# Mutating a helical minibinder against ribosomal protein uL13

The target is bacterial large ribosomal subunit protein uL13: MTKKIPIREYVIDAAGQALGRVATQAALRLRGKDQTDFAPHLAPTVTVKVINAGRIKVTPKKLQEKLYRHYTGHPGGLRETTMARLLEKKGWDEVIRKAVYGMLPANRLRAVMMTKLTITE

The starting binder is a 66-residue miniprotein: DDEEELDRLLDAVLELENTGSEEDLEELDEILEDYLDATGDAKTEEERSEIVSRYYDAFIDLLRRN

This is the structural model for those sequences.
Amino acid sequence: MTKKIPIREYVIDAAGQALGRVATQAALRLRGKDQTDFAPHLAPTVTVKVINAGRIKVTPKKLQEKLYRHYTGHPGGLRETTMARLLEKKGWDEVIRKAVYGMLPANRLRAVMMTKLTITE
Amino acid sequence: DDEEELDRLLDAVLELENTGSEEDLEELDEILEDYLDATGDAKTEEERSEIVSRYYDAFIDLLRRN
Repeated sequence: MTKKIPIREYVIDAAGQALGRVATQAALRLRGKDQTDFAPHLAPTVTVKVINAGRIKVTPKKLQEKLYRHYTGHPGGLRETTMARLLEKKGWDEVIRKAVYGMLPANRLRAVMMTKLTITE
Repeated sequence: DDEEELDRLLDAVLELENTGSEEDLEELDEILEDYLDATGDAKTEEERSEIVSRYYDAFIDLLRRN
């Protein structure tokens, strides 16, 4: 008989909230810092679901002016994309993931924590 | 170290969300967006650590204003 590890599921309603606030809430839950556990080295598996992501509060100025940068893998291959364009191409899923990623520690668990994040518009 | 400071930054943001006035929350939103822009532009962990420290101080200053 397989013992089941406790799973904590958090739902964050993004409607009317700014991106940074949603990302903070998600990052806090993904890190598990708000959990008390009798055996902390056996912390429960956490999942975080962001709902209503399409209703995140964002100004037209931010949509046009915020830039997302990435390298194409070639020397001098830096690319910049506005928030408006990134939303059009990849949706709030990518925008929120980038924000949450920036709020998680740069360690081996970051990639694992990101797999526990689900975003619906 | 760096994880602890990031944790303190996130806790400060949460406290502002729970106790801040409407004016404080508007300022919180602006500072958070600046933080995301700065960390997105950071190319090294040293740059990121400096950004976390600077913005933690900014959030603490906002908390302590009232």

The site is mostly helical. The target's Leu19, Gly20, Thr24, Leu28, Ala99 and Met103 form a largely nonpolar surface, bordered by the basic Arg21, Arg31, Lys57, Lys62, Lys66 and Arg69. The binder lies across it mainly with its first two helices. Every structure and every effect on binding here comes from computation, not experiment.

## Design 1

Against the starting design, p.Leu6Ile + p.Lys43Met is predicted to bind far more weakly. In helix 1, the binder's Leu6 touches target Met103, Leu104 and Pro105, while Ile6 reaches only Met103. Loop residue 43 trades its hydrogen bond to target Tyr71 for packing. The pose also shifts, so either mutation may be responsible.

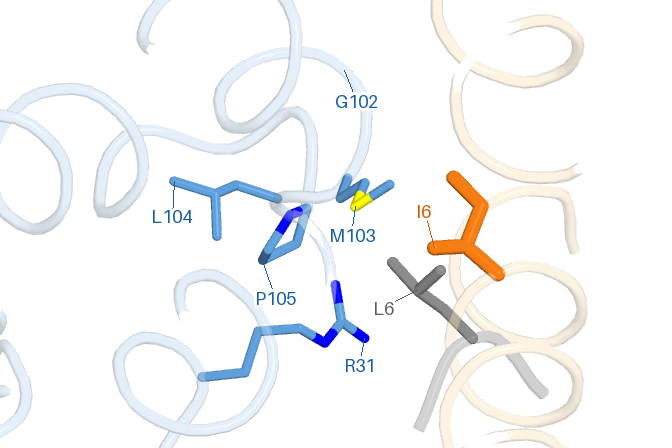
p.Leu6Ile beside target Arg31, Met103, Leu104 and Pro105, with the old side chain gray, the new one orange and target residues blue. Here and below, any dashes link polar atoms that lie close in one sampled model; only those that persist from model to model count as bonds in the text.

## Design 2

For p.Glu3Pro + p.Leu14Val + p.Leu25Trp, the predicted call is much reduced binding. Pro3 gives up the glutamate's contacts with target Pro105 and Asn107. Val14 still touches target Leu28, and Trp25 engages target Arg21 more than the leucine does. The loss at position 3 may contribute, as may valine's poor fit to helices.

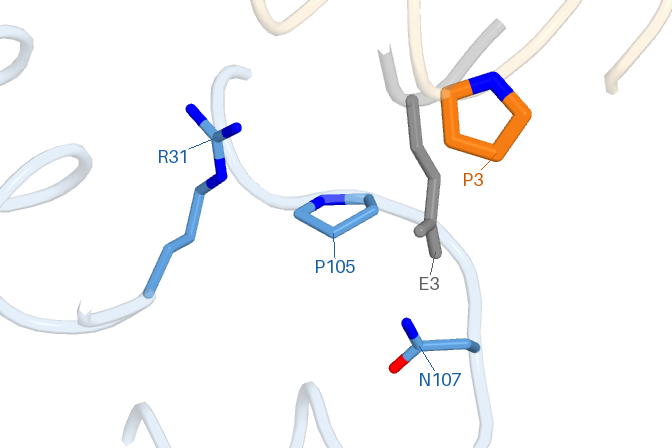
p.Glu3Pro near target Arg31, Pro105 and Asn107.

## Design 3

The computed verdict on p.Glu3Asp + p.Val13Asn + p.Glu33Pro is far poorer binding, with no reliable placement on the target. Originally, the binder's Val13 packs against target Thr24, and its Glu33 binds target Lys62 and the Gly20 backbone. Proline removes that carboxylate and probably disrupts helix 2, making it my first suspect.

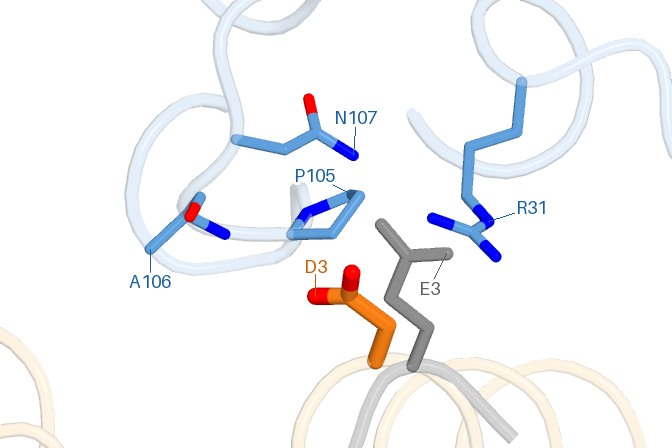
p.Glu3Asp, laid onto the earlier pose, near target Arg31, Pro105 and Asn107.

## Design 4

The sequence containing p.Glu3Gln + p.Glu17Asp + p.Tyr35Phe is expected to bind about as tightly as the start, which stays the best design so far. Gln3 still touches target Pro105, though not Asn107. Asp17 keeps the salt bridge to target Arg21 and adds a hydrogen bond to Gln25. Phe35 still rests against target Met103, so the tyrosine hydroxyl looks dispensable.

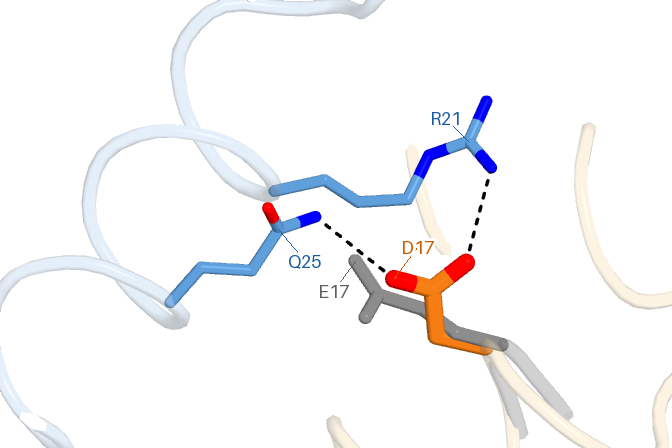
p.Glu17Asp beside target Arg21 and Gln25.

## Design 5

The p.Leu25Glu + p.Glu33Ile + p.Tyr35Trp change sharply decreases predicted affinity, and the binder finds no convincing pose. Isoleucine cannot replace Glu33's salt bridge to target Lys62, and tryptophan may be too bulky against target Met103. The binder's Leu25 only grazes target Arg21 to begin with.

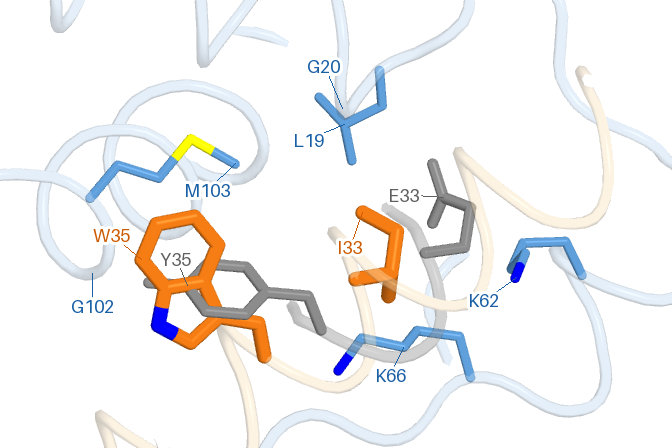
p.Glu33Ile and p.Tyr35Trp with target Gly20, Lys62, Lys66 and Met103.

## Design 6

In silico, the affinity of p.Glu17His + p.Leu28Glu + p.Leu32Tyr falls far below that of the best design so far, and its docking is uncertain. All three original binder residues touch target Arg21. Leu32 also faces target Gly20, where the backbone lies close and a tyrosine ring may not fit.

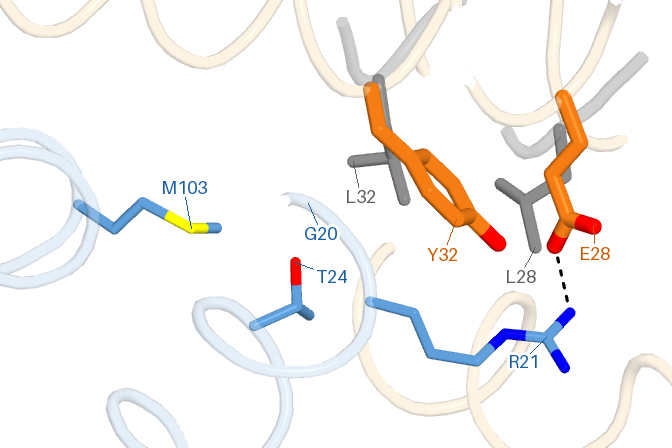
p.Leu32Tyr and p.Leu28Glu with target Gly20, Arg21, Thr24 and Met103.

## Design 7

Between the best design so far and p.Leu10Thr + p.Arg48Glu, the former is the better predicted binder. The smaller Thr10 keeps target Leu28 and reaches Thr24 but loses Met103. In helix 3, Glu48 turns a like-charge approach to target Arg110 into a salt bridge, but forfeits hydrogen bonds to the target's Gly102 and Leu104 backbone. The new charge pair apparently cannot cover the losses.

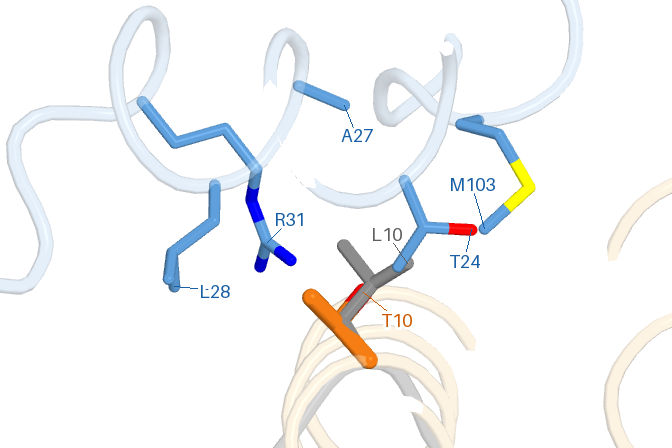
p.Leu10Thr among target Thr24, Ala27, Leu28 and Met103.

## Design 8

Next, p.Tyr35Leu + p.Asp41Asn is predicted to reduce binding. Leu35 hardly reaches target Met103, which the aromatic ring packs against. Asn41 stays beside target Arg69 but, being neutral, loses the salt bridge. Either loss could matter.

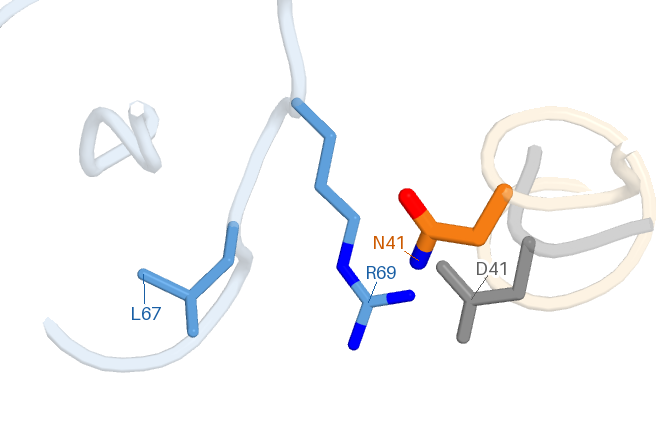
p.Asp41Asn beside target Leu67 and Arg69.

## Design 9

The computed verdict on p.Asp11Leu + p.Gly40Met is improved binding, and this becomes the best design so far. The binder's Asp11 only brushes target Leu28, whereas Leu11 packs against it. Gly40 makes no lasting contact, whereas Met40 reaches target Tyr68. Both put nonpolar side chains against underused surface, which plausibly explains the gain.

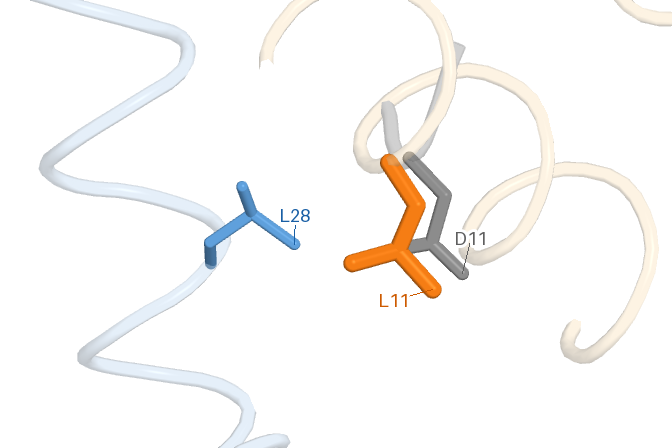
p.Asp11Leu beside target Leu28.

## Design 10

Adding p.Leu32Ala + p.Glu33Asp gives tighter modelled binding, and both mutations carry forward. Ala32 still touches target Gly20 and Arg21. Asp33 keeps the salt bridge to target Lys62, drops the one to Lys66 and hydrogen-bonds to the Gly20 backbone. The binder's Asp29 also gains a bond to the target's Ala18 backbone. I infer that shorter side chains let helix 2 sit closer.

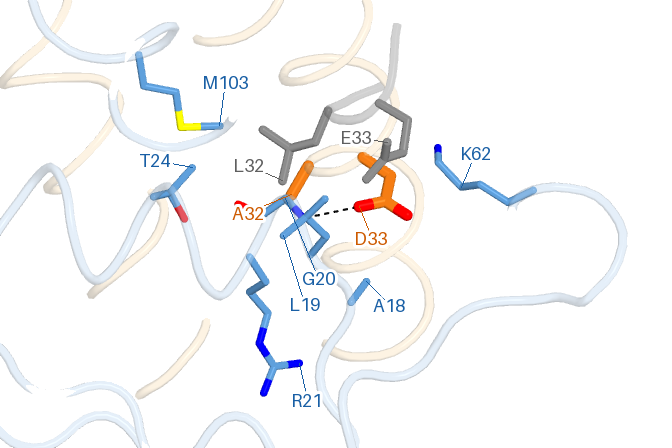
p.Glu33Asp and p.Leu32Ala with target Ala18, Gly20, Arg21 and Lys62.

## Design 11

The p.Glu17Asn + p.Tyr35Phe + p.Thr39Phe change increases predicted affinity, making this the best design so far. Asn17 hydrogen-bonds to target Arg21, giving up the salt bridge and the contact with target Gln25. Phe35 keeps the tyrosine's packing on target Thr24 and Met103. Phe39 packs against Met103, which the threonine scarcely reaches. That added ring is a likely contributor, though its effect is not isolated.

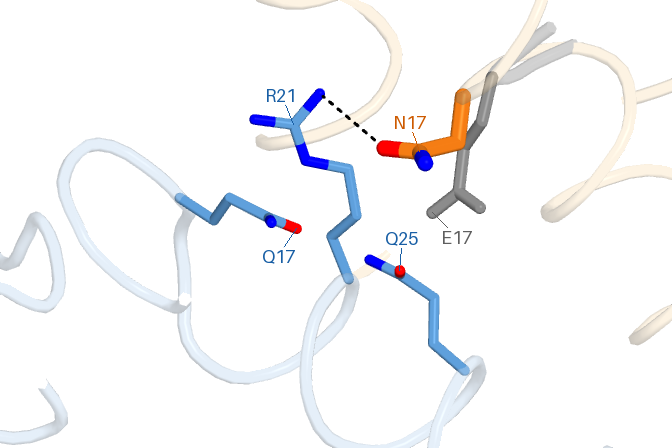
p.Glu17Asn near target Gln17, Arg21 and Gln25.

## Design 12

In silico, p.Glu3Gln + p.Leu14Ala + p.Asp24Ala is on par with design 11 and is not adopted. Gln3 replaces the salt bridge to target Arg31 with a hydrogen bond. Ala14 loses most of the leucine's packing on target Leu28 and Arg29, and binder position 24 stays off the interface. These edge contacts seem forgiving.

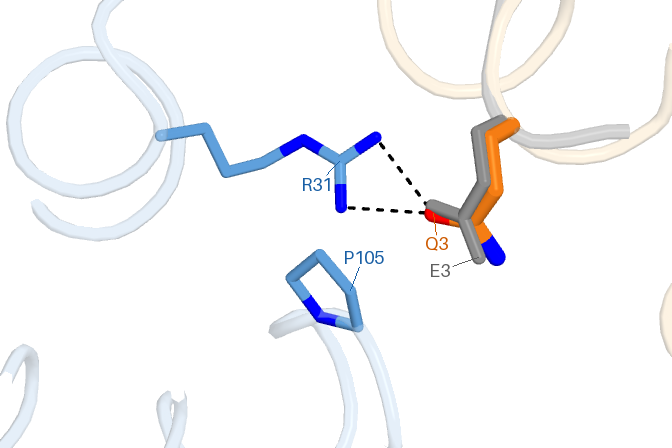
p.Glu3Gln near target Arg31 and Pro105.

## Design 13

Between the best design so far and p.Ala32Glu + p.Leu36Glu, the former is predicted to bind far better. Glu32 bonds with target Arg21 and Thr24 but no longer touches Gly20. Glu36 pairs with target Lys66 but loses Leu19. Burying carboxylates on this largely nonpolar surface probably costs more than the salt bridges repay.

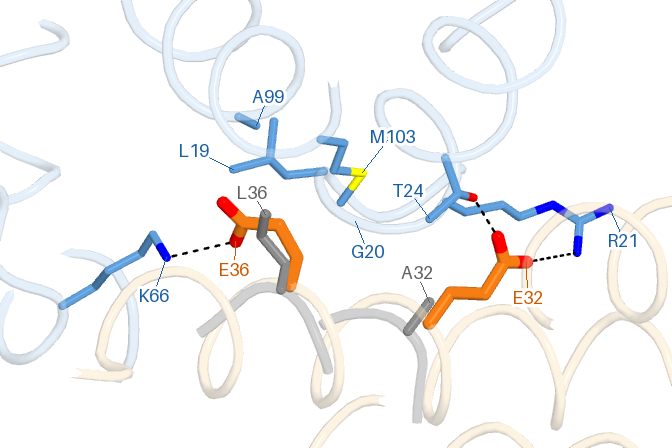
p.Leu36Glu and p.Ala32Glu with target Leu19, Gly20, Arg21, Thr24 and Lys66.

## Design 14

For p.Phe35Met + p.Leu36Phe, the predicted call is much weaker binding. Met35 keeps target Met103 but loses Thr24. Phe36 keeps target Gly20 and Ala99 but loses Leu19, and the binder's Ala32 parts from target Arg21. Both replacements are hydrophobic, so shape seems to matter here too.

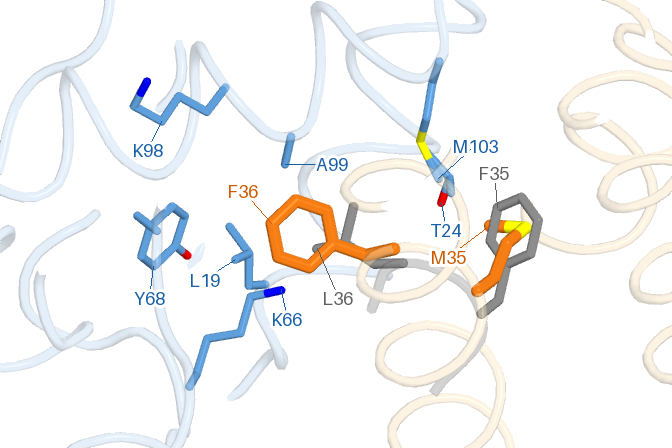
p.Leu36Phe and p.Phe35Met with target Leu19, Thr24, Ala99 and Met103.

## Design 15

The computed verdict on p.Leu6Arg + p.Ala32Asn is greatly reduced binding. The binder's Leu6 packs against target Arg31 and Met103, whereas Arg6 makes little contact and brings like charge near Arg31. Asn32 hydrogen-bonds to target Gly20 and Thr24, but the binder's Asp29 loses its bond to target Ala18, perhaps because the larger residue displaces helix 2.

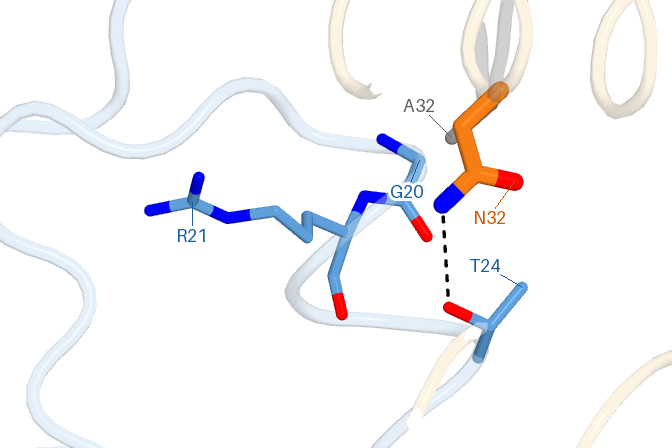
p.Ala32Asn beside target Gly20, Arg21 and Thr24.

## Design 16

The sequence containing p.Ala32Leu + p.Leu36Glu is expected to bind far more loosely than the best design so far. Leu32 touches target Gly20 and Arg21, as the alanine does. Glu36 pairs with target Lys66 and touches Met103, but abandons Leu19, Gly20 and Ala99. Since earlier designs accommodate Leu32, and design 13 shares Glu36, I mainly suspect the glutamate.

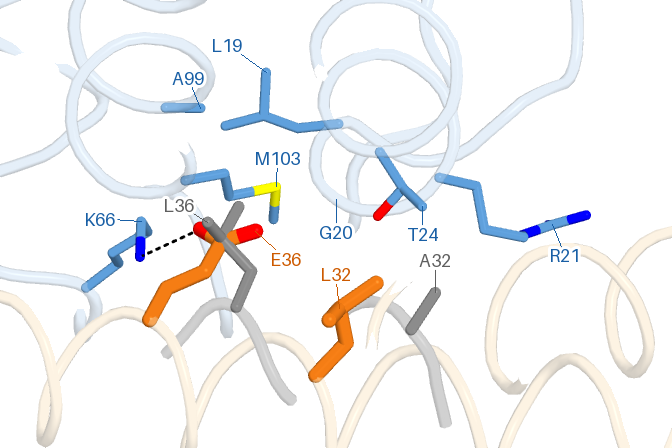
p.Leu36Glu and p.Ala32Leu with target Leu19, Gly20, Lys66, Ala99 and Met103.

## The resulting binder

Design 11 is the best overall, with a confidently modelled interface and far better predicted binding than the start. It carries p.Asp11Leu + p.Glu17Asn + p.Leu32Ala + p.Glu33Asp + p.Tyr35Phe + p.Thr39Phe + p.Gly40Met.

Its sequence is: DDEEELDRLLLAVLELNNTGSEEDLEELDEIADDFLDAFMDAKTEEERSEIVSRYYDAFIDLLRRN

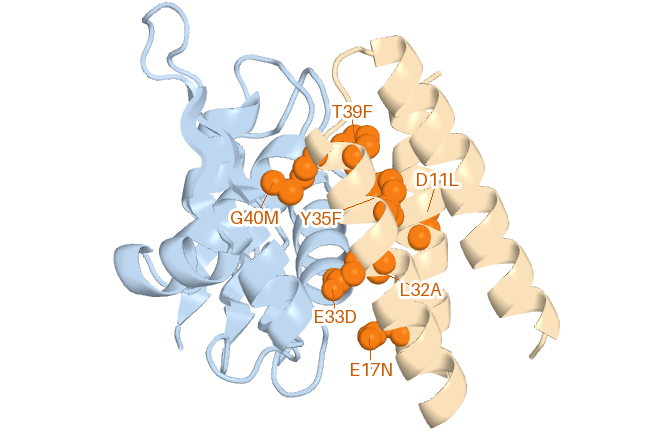
The final complex, with the target pale blue, the binder pale orange and side chains that differ from the start as orange spheres.

## What this target wants

The predictions favor a close-fitting nonpolar center on binder helix 2: alanine at 32 against target Gly20, leucine at 36 against Leu19 and Ala99, phenylalanines at 35 and 39 against Met103, and methionine at 40 against Tyr68. On helix 1, they favor leucine at 6 by target Met103, and at 10 and 11 against target Leu28.

Around that center, they favor binder aspartates facing the target's basic residues: 7 with Arg31, 29 with Arg21 and Lys57, 33 with Lys62, 37 with Lys62 and Lys66, and 41 with Arg69. Binder positions 3, 14 and 17 allow some variation.

Mutations are always tested in groups, so single assignments remain inferences. Still, the predictions argue against bulky or polar residues at binder position 32, replacing the leucines at 6 or 36, removing the carboxylate at 33, and trading central packing for a salt bridge.